A binder for this site on an AlpA family phage regulatory protein from Alphaproteobacteria faced a mixed chemical problem. Loops rich in glycine, leucine and proline offered nonpolar surface and exposed backbone, while the flanking helices carried several glutamates and a nearby strand added an arginine. Covering such a surface means displacing water without leaving its polar groups unpaired.

The target sequence was: MTRARVLPICPPSALRRAQAAAYCGASAPYFDRMVGEGLLPAPRRLGDGVKVWLRAELDEALAALPADGDGAGGPNPCDRLLG

The starting binder, a nanobody of 126 residues, was: QVQLVESGGGLVQAGDSLRLSCAASGRYSRHLNMAWFRQAPGKEREFVAAIISRDGSTYYADSVRGRFTISKDNAKNTVNLRMNSLKSEDTAIYYCAAGALGSSLRKGEIERIKYWGQGTQVTVSS

The predicted pose of the binder on its target:
Amino acid sequence: MTRARVLPICPPSALRRAQAAAYCGASAPYFDRMVGEGLLPAPRRLGDGVKVWLRAELDEALAALPADGDGAGGPNPCDRLLG
Amino acid sequence: QVQLVESGGGLVQAGDSLRLSCAASGRYSRHLNMAWFRQAPGKEREFVAAIISRDGSTYYADSVRGRFTISKDNAKNTVNLRMNSLKSEDTAIYYCAAGALGSSLRKGEIERIKYWGQGTQVTVSS
């Protein structure tokens, strides 16, 4: 008998670093780098030095990323040969 | 690391036009939302205009709507602010700004905006 899984409740409104990285589909080091480069938002302070990322802000930044194929899939060298 | 360099400031008379430019450089600079802020003497830095990198949407403070136009030249990675019908109250240091969140730019959340230029002075004499 397979146990029924409880459907996940919506992700928390505020995420700690590991949760925020996972939510964005990134490793923690890659997430840190994107925050440092300004592509992902800086955290907010909850208090006592606790840093959290708001889910809504992560969603906004993720939605602003370029779509795959926007110049990243530039001419394939083989495409030139078929010309 | 993104760098922002403003240019085009100066002294003009009320009613004149002026064009500010902000050249952006650095890794990922083309993906950042960009905005202009200004700071008049004795006042806090305030939002002027923003342009959203992904879709080119523009937003303006009420005080400049209809007179100022923000635009982006993607080939040069430069954001421009064309300022028409200038008034003495437009006198300020104008700062180029860039960051991940268009919402933070529009709300004037200065402390959350990652990159700033050094500023260019605009003086409007009456």
């Amino acid at each position: 008998m397979t146990r029924a899984r409880v459907l996940p409740i919506c992700p928390p409104s505020a995420l700690r670093r590991a949760q925020a990285a996972a939510y964005c589909g990134a490793s923690a080091p890659y997430f840190d780098r994107m925050v440092g480069e300004g592509l992902l938002p800086a955290p907010r302070r909850l208090g006592d030095g606790v840093k959290v990322w708001l889910r809504a802000e992560l969603d906004e930044a993720l939605a602003a990323l370029p779509a795959d194929g926007d110049g990243a899939g530039g001419p394939n060298p083989c495409d030139r040969l078929l010309g | 690391q993104v760098q922002l360099v403003e240019s085009g400031g100066g002294l003009v008379q009320a009613g004149d036009s002026l064009r500010l430019s902000c050249a952006a450089s650095g890794r990922y600079s083309r993906h950042l939302n960009m905005a202009w802020f200004r700071q008049a003497p004795g006042k806090e830095r305030e939002f002027v205009a923003a342009i959203i990198s992904r879709d080119g949407s523009t937003y303006y403070a009420d005080s400049v709507r209809g007179r100022f136009t923000i635009s982006k030249d993607n080939a040069k990675n430069t954001v421009n602010l064309r300022m028409n019908s200038l008034k003495s109250e437009d006198t300020a240091i104008y700062y180029c700004a860039a960051g991940a969140l268009g919402s933070s730019l529009r709300k004037g959340e200065i402390e959350r905006i990652k990159y700033w230029g050094q500023g260019t002075q605009v003086t409007v004499s009456s």

All structures and changes in binding described here were predicted by computation, and none was observed experimentally. Residues are numbered sequentially along each chain, not by an antibody scheme, and CDR1 to CDR3 are the nanobody's binding loops. Every replacement was made in the binder, and each design was built from and compared with the incumbent, the best design up to that point.

The first design combined L32→M in CDR1 with L101→I, G102→R and K114→R in CDR3, and the modelled interaction became much weaker. In the incumbent, L101 had rested against target P41, E57, E60 and A61, and the backbone of G102 had hydrogen-bonded to target E60. Binder K114 had bonded to the backbone of target G36, while L32 had only grazed target G38 and L39. The variant could not be placed reliably, and no single replacement could be blamed.

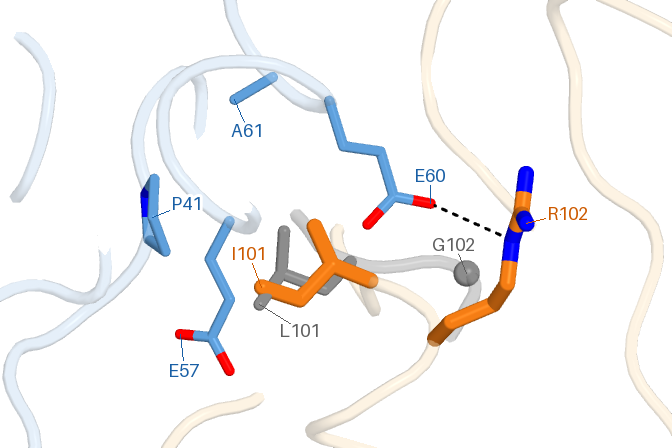
L101→I and G102→R are shown near target P41, E57, E60 and A61, with old side chains in gray, new ones in orange and target residues in blue. Each close-up shows one of several predicted models, with close polar atoms joined by dashes; the text goes by what most predictions agree on, which may be fewer bonds.

R54→E in CDR2, together with G99→D, L101→F and S103→T in CDR3, also greatly weakened the modelled interaction. Binder R54 had hydrogen-bonded to the backbone of target A63, G99 had brushed target G38, and both L101 and S103 had engaged target E60. Adding carboxylates near an acidic surface may have been unfavorable, but without a dependable structure this could not be separated from the changes in shape at positions 101 and 103.

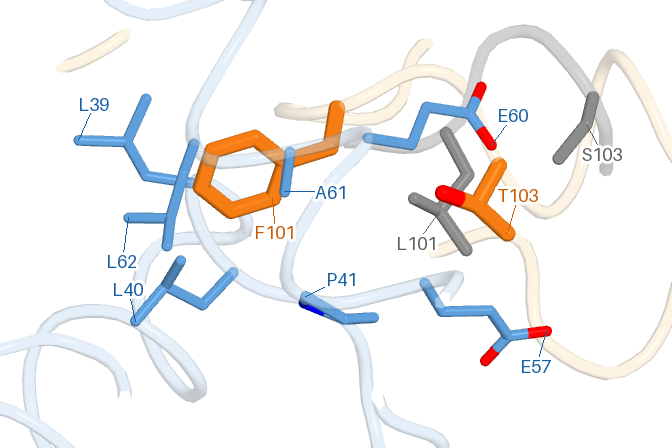
L101→F and S103→T are shown near target L39, P41, E57 and E60, with the variant laid onto the incumbent's pose.

With K107→R alone, the modelled interaction was essentially unchanged, and the starting design remained the incumbent. This CDR3 lysine had made no persistent contact with the target. The arginine kept the positive charge and came near the similarly charged target R44, gaining no favorable partner but incurring no evident cost.

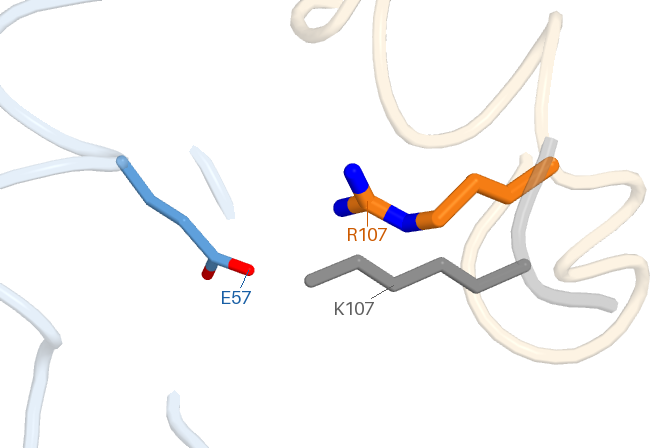
K107→R is shown with target E57.

The single replacement Y115→A made the modelled interaction far weaker. The CDR3 tyrosine had lain against target E37 and hydrogen-bonded to its backbone. Alanine has neither the broad ring nor the hydroxyl, so loss of those contacts was the likely cause, although the variant's position on the target was uncertain.

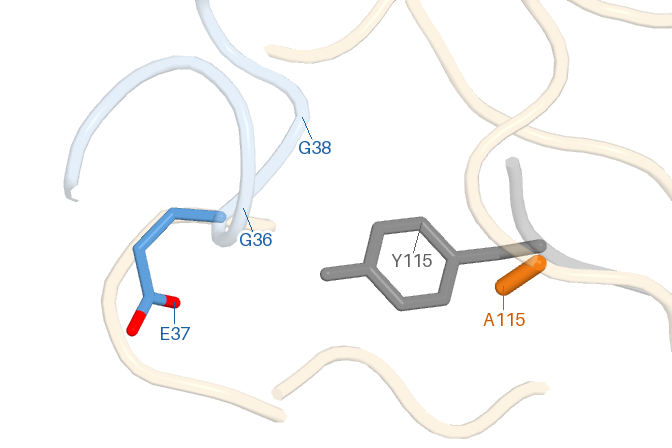
Y115→A is shown beside target G36, E37 and G38, with the variant superimposed on the incumbent's pose.

A design carrying R30→S, H31→I, I52→S and R112→Y gave a weaker modelled interaction. Binder R30 and I52 had lacked steady contacts, and H31 had leaned on target P66. Binder R112 had done much more, forming a salt bridge with target E57, bonding to the backbone of target A42 and lying against target R44 despite their shared charge. Its removal was a plausible cause, but this design neither isolated it nor yielded a trustworthy pose.

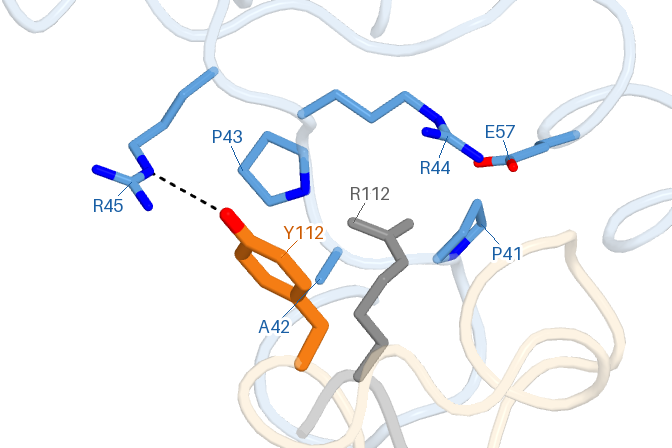
R112→Y is shown with target P41 through R45 and E57.

When Y28→F, L32→I, G102→E and R112→T were made together, the modelled interaction weakened sharply. Binder Y28, in CDR1, had nestled against target M34, E37 and L39, and phenylalanine preserved its ring but not its hydroxyl. The design also removed the arginine that paired with target E57 and put an acid at a position bonded to target E60. Either charge change could have hurt, but no reliable arrangement emerged to distinguish them.

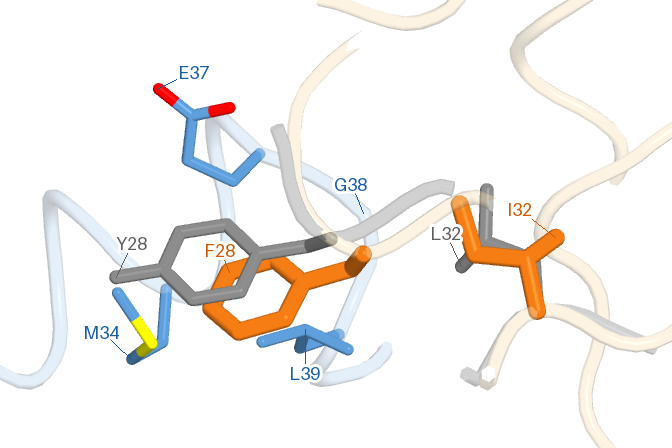
Y28→F and L32→I are shown near target M34, E37, G38 and L39, with the variant laid onto the incumbent's pose.

The combination of R27→H, Y28→I, G102→T and K114→T weakened the modelled interaction. Binder R27 had no lasting contact, but the other replacements removed the ring beside target M34, added a branched side chain next to target E60 and shortened the residue that had reached target G36. The new contacts could not be established, leaving the share of each replacement unknown.

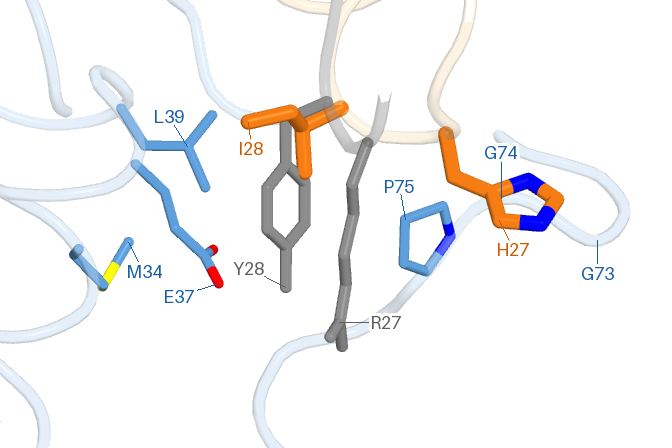
Y28→I and R27→H are shown with target M34, E37, L39 and P75.

R112→I by itself produced a weaker modelled interaction. The binder shifted, and isoleucine only skimmed target R44, with no salt bridge to target E57 or hydrogen bond to target A42. This suggested that the position needed arginine's reach and charged, hydrogen-donating tip, for which a short nonpolar group was no substitute.

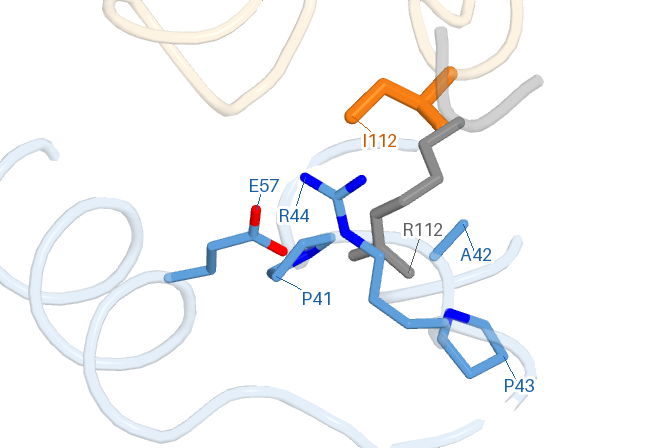
R112→I is shown among target P41, A42, P43, R44 and E57.

After L32→Y, the modelled interaction was again weaker. The leucine had made only glancing contact with target G38 and L39, and the tyrosine variant had no well-defined placement. A large, rigid ring may have been too much for the space between CDR1 and that target loop.

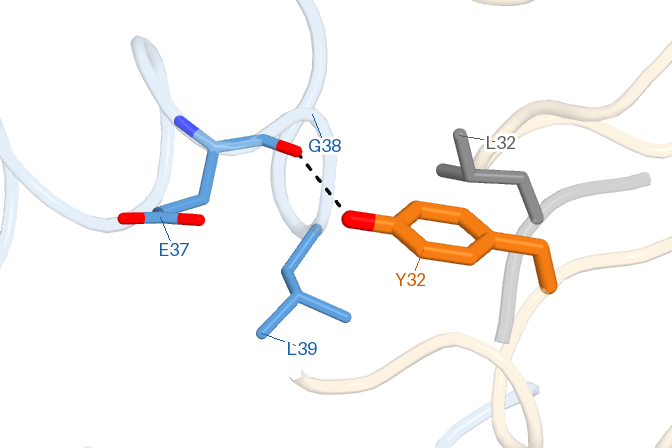
L32→Y is shown beside target E37, G38 and L39.

The replacement S103→N left the modelled interaction weaker. Serine had hydrogen-bonded to target E60 through both its backbone and its side chain, whereas asparagine scarcely reached that residue. The binder moved, and its Y28 lost contact with target E37. Asparagine can also donate hydrogen bonds, so the result pointed to geometry, with the short hydroxyl apparently well placed to share a carboxylate with its own backbone.

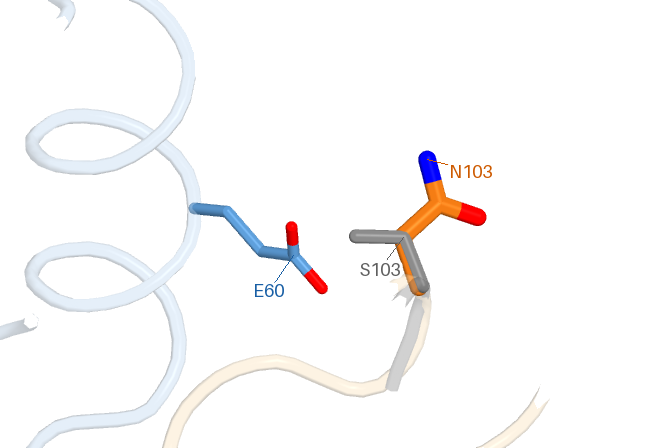
S103→N is shown with target E60, with the old binder laid onto the new pose.

R27→V, in CDR1, weakened the modelled interaction. The arginine had held no consistent target contact and the valine variant could not be positioned with confidence, so the contacts did not explain this result.

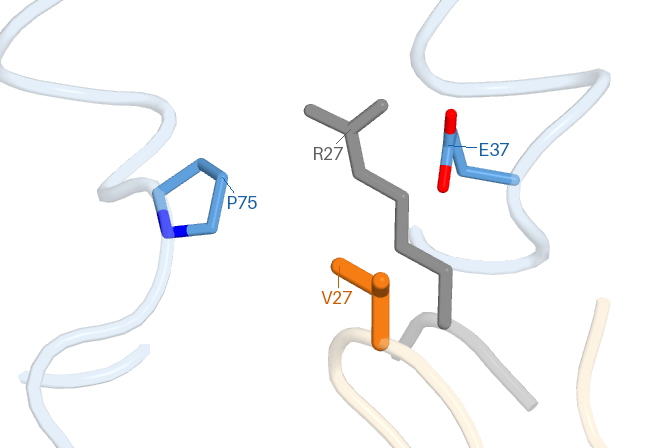
R27→V is shown with target E37 and P75.

R54→K left the modelled interaction about as strong as before, and the incumbent was retained. Arginine's hydrogen bond to the backbone of target A63 gave way to a faint contact between lysine and the same residue. That bond therefore seemed to matter little, at least while the side chain stayed long and positive.

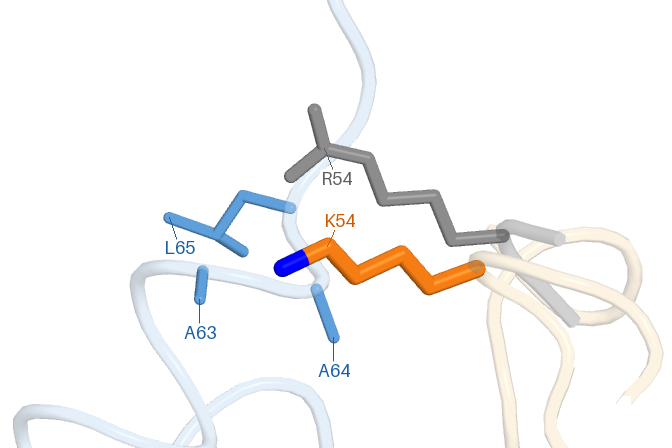
R54→K is shown near target A63, A64 and L65.

With L101→N, the modelled interaction became much weaker. Leucine had sat among target P41, E57, E60 and A61, where the proline ring, the alanine methyl and the glutamates' methylene groups can form a nonpolar seat. Asparagine is similar in size but polar, and burying its amide there was probably costly, although no dependable pose was available to confirm this.

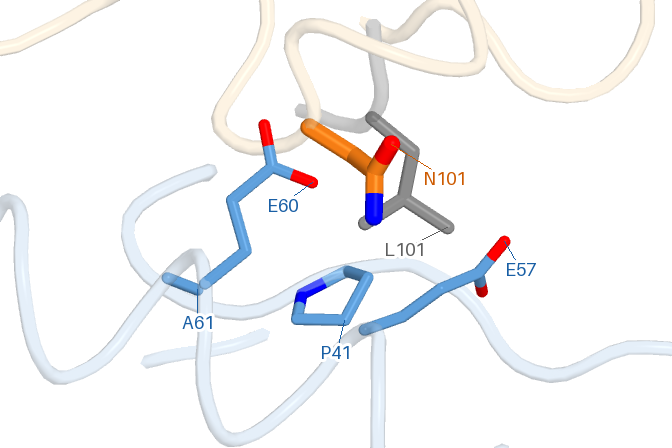
L101→N is shown among target P41, E57, E60 and A61.

Y115→I gave a weaker modelled interaction. Isoleucine settled against target G38, giving up tyrosine's packing and hydrogen bond at target E37. As the binder shifted, its Y28 traded target E37 for target P66, its L32 gained contact with target L39, and its K114 lost the bond to target G36. Taken with the larger loss for alanine, this suggested that nonpolar bulk replaced only part of tyrosine's contribution.

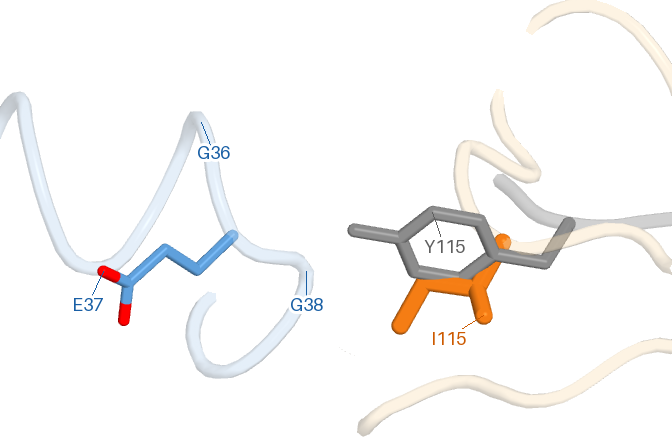
Y115→I is shown beside target G36, E37 and G38.

A design joining H31→N and L32→I in CDR1 with I52→S and S53→V in CDR2 strengthened the modelled interaction and became the incumbent. Binder N31 kept the contact with target P66, and I32 rested against target L39, which leucine had only grazed. Position 52 still had no steady contact, while V53 newly brushed target A64. The pose adjusted, so that binder A100 gained contact with target P41 and binder L101 lost it with target A61. A closer fit along the target loop may have helped, but no replacement could be credited alone, and all four were carried forward.

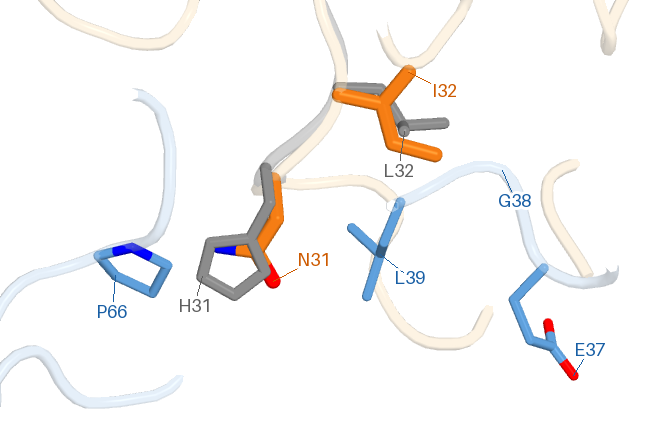
H31→N and L32→I are shown near target E37, G38, L39 and P66, with the old binder laid onto the new pose.

On this background, R112→Y made the modelled interaction far weaker and was discarded. Arginine had still been engaging target A42, R44 and E57, and the tyrosine variant had no reliable placement. Like isoleucine earlier, tyrosine could not form the salt bridge, supporting the inference that arginine's polar contacts outweighed any repulsion from target R44.

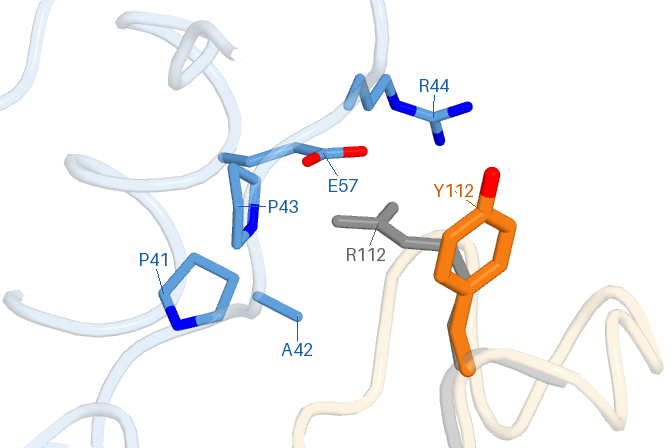
R112→Y is shown near target A42, R44 and E57, with the variant superimposed on the incumbent's pose.

G102→A made the modelled interaction stronger and was kept in the new incumbent. The backbone hydrogen bond to target E60 persisted, and neighboring binder L101 regained contact with target A61. Alanine restricts the backbone more than glycine does and may have steadied CDR3 in a useful shape. Arginine, glutamate and threonine had appeared here only alongside other replacements, so those weaker designs had never shown that glycine was required.

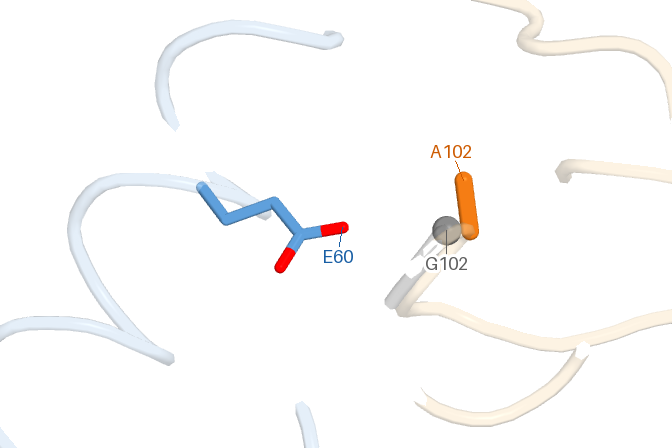
G102→A is shown with target E60.

With I113→V in CDR3, the modelled interaction grew stronger, and this design became the incumbent. Neither side chain made a steady target contact. Elsewhere, binder I32 and K114 gained packing against target G38 and G36, respectively, while binder A100 lost contact with target L39 and binder E109 was no longer close to the like-charged target E57. The effect was presumably indirect, with the smaller side chain perhaps letting the loops settle differently.

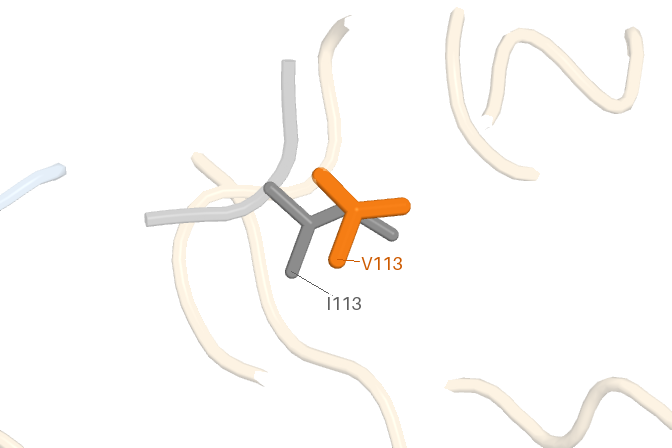
I113→V is shown with no target residue close enough to be drawn.

The best design overall thus carried H31→N, L32→I, I52→S, S53→V, G102→A and I113→V. Its interface was predicted with confidence, and its modelled interaction was far stronger than that of the starting nanobody.

Its sequence was: QVQLVESGGGLVQAGDSLRLSCAASGRYSRNINMAWFRQAPGKEREFVAAISVRDGSTYYADSVRGRFTISKDNAKNTVNLRMNSLKSEDTAIYYCAAGALASSLRKGEIERVKYWGQGTQVTVSS

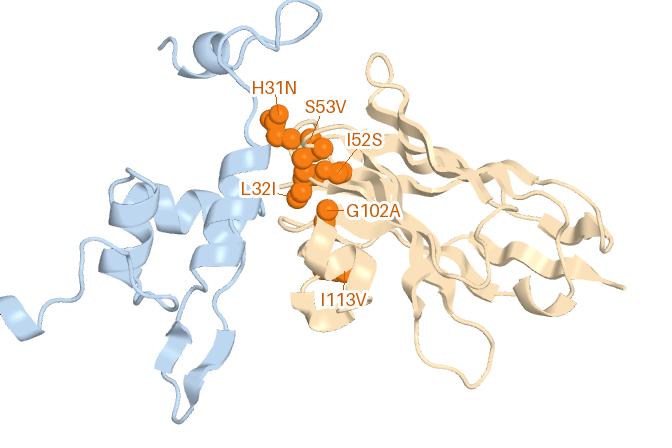
The whole final complex is shown with the target in pale blue, the binder in pale orange and the side chains that differ from the start as orange spheres.

Taken together, the predictions favored a binder whose interface was carried mainly by CDR3. They preferred leucine at 101 for the seat formed by target P41, E57, E60 and A61, followed by alanine at 102 and serine at 103 to hold target E60 with hydrogen bonds. They also favored arginine at 112 to reach target E57 and the backbone of target A42, and tyrosine at 115 to cover target E37 and bond to its backbone. Around this core in the final model, binder A100 lay along the target loop, E109 paired with target R44, K114 bonded to target G36, and Y28 covered target M34, E37 and L39, although none of these was tested alone. The best design had isoleucine at 32, valine was preferred to isoleucine at 113, and positions 54 and 107 accepted either lysine or arginine.

The predictions disfavored a polar amide at 101, a longer amide in place of the hydroxyl at 103, uncharged substitutes at 112, aliphatic ones at 115 and a bulky ring at 32. They also disfavored valine at 27, so positions without steady contacts could not be assumed free to vary. Added acids appeared only in designs with much weaker modelled interactions, though always with other changes. Predicted binding improved when the core contacts were preserved and modest replacements adjusted the fit around them.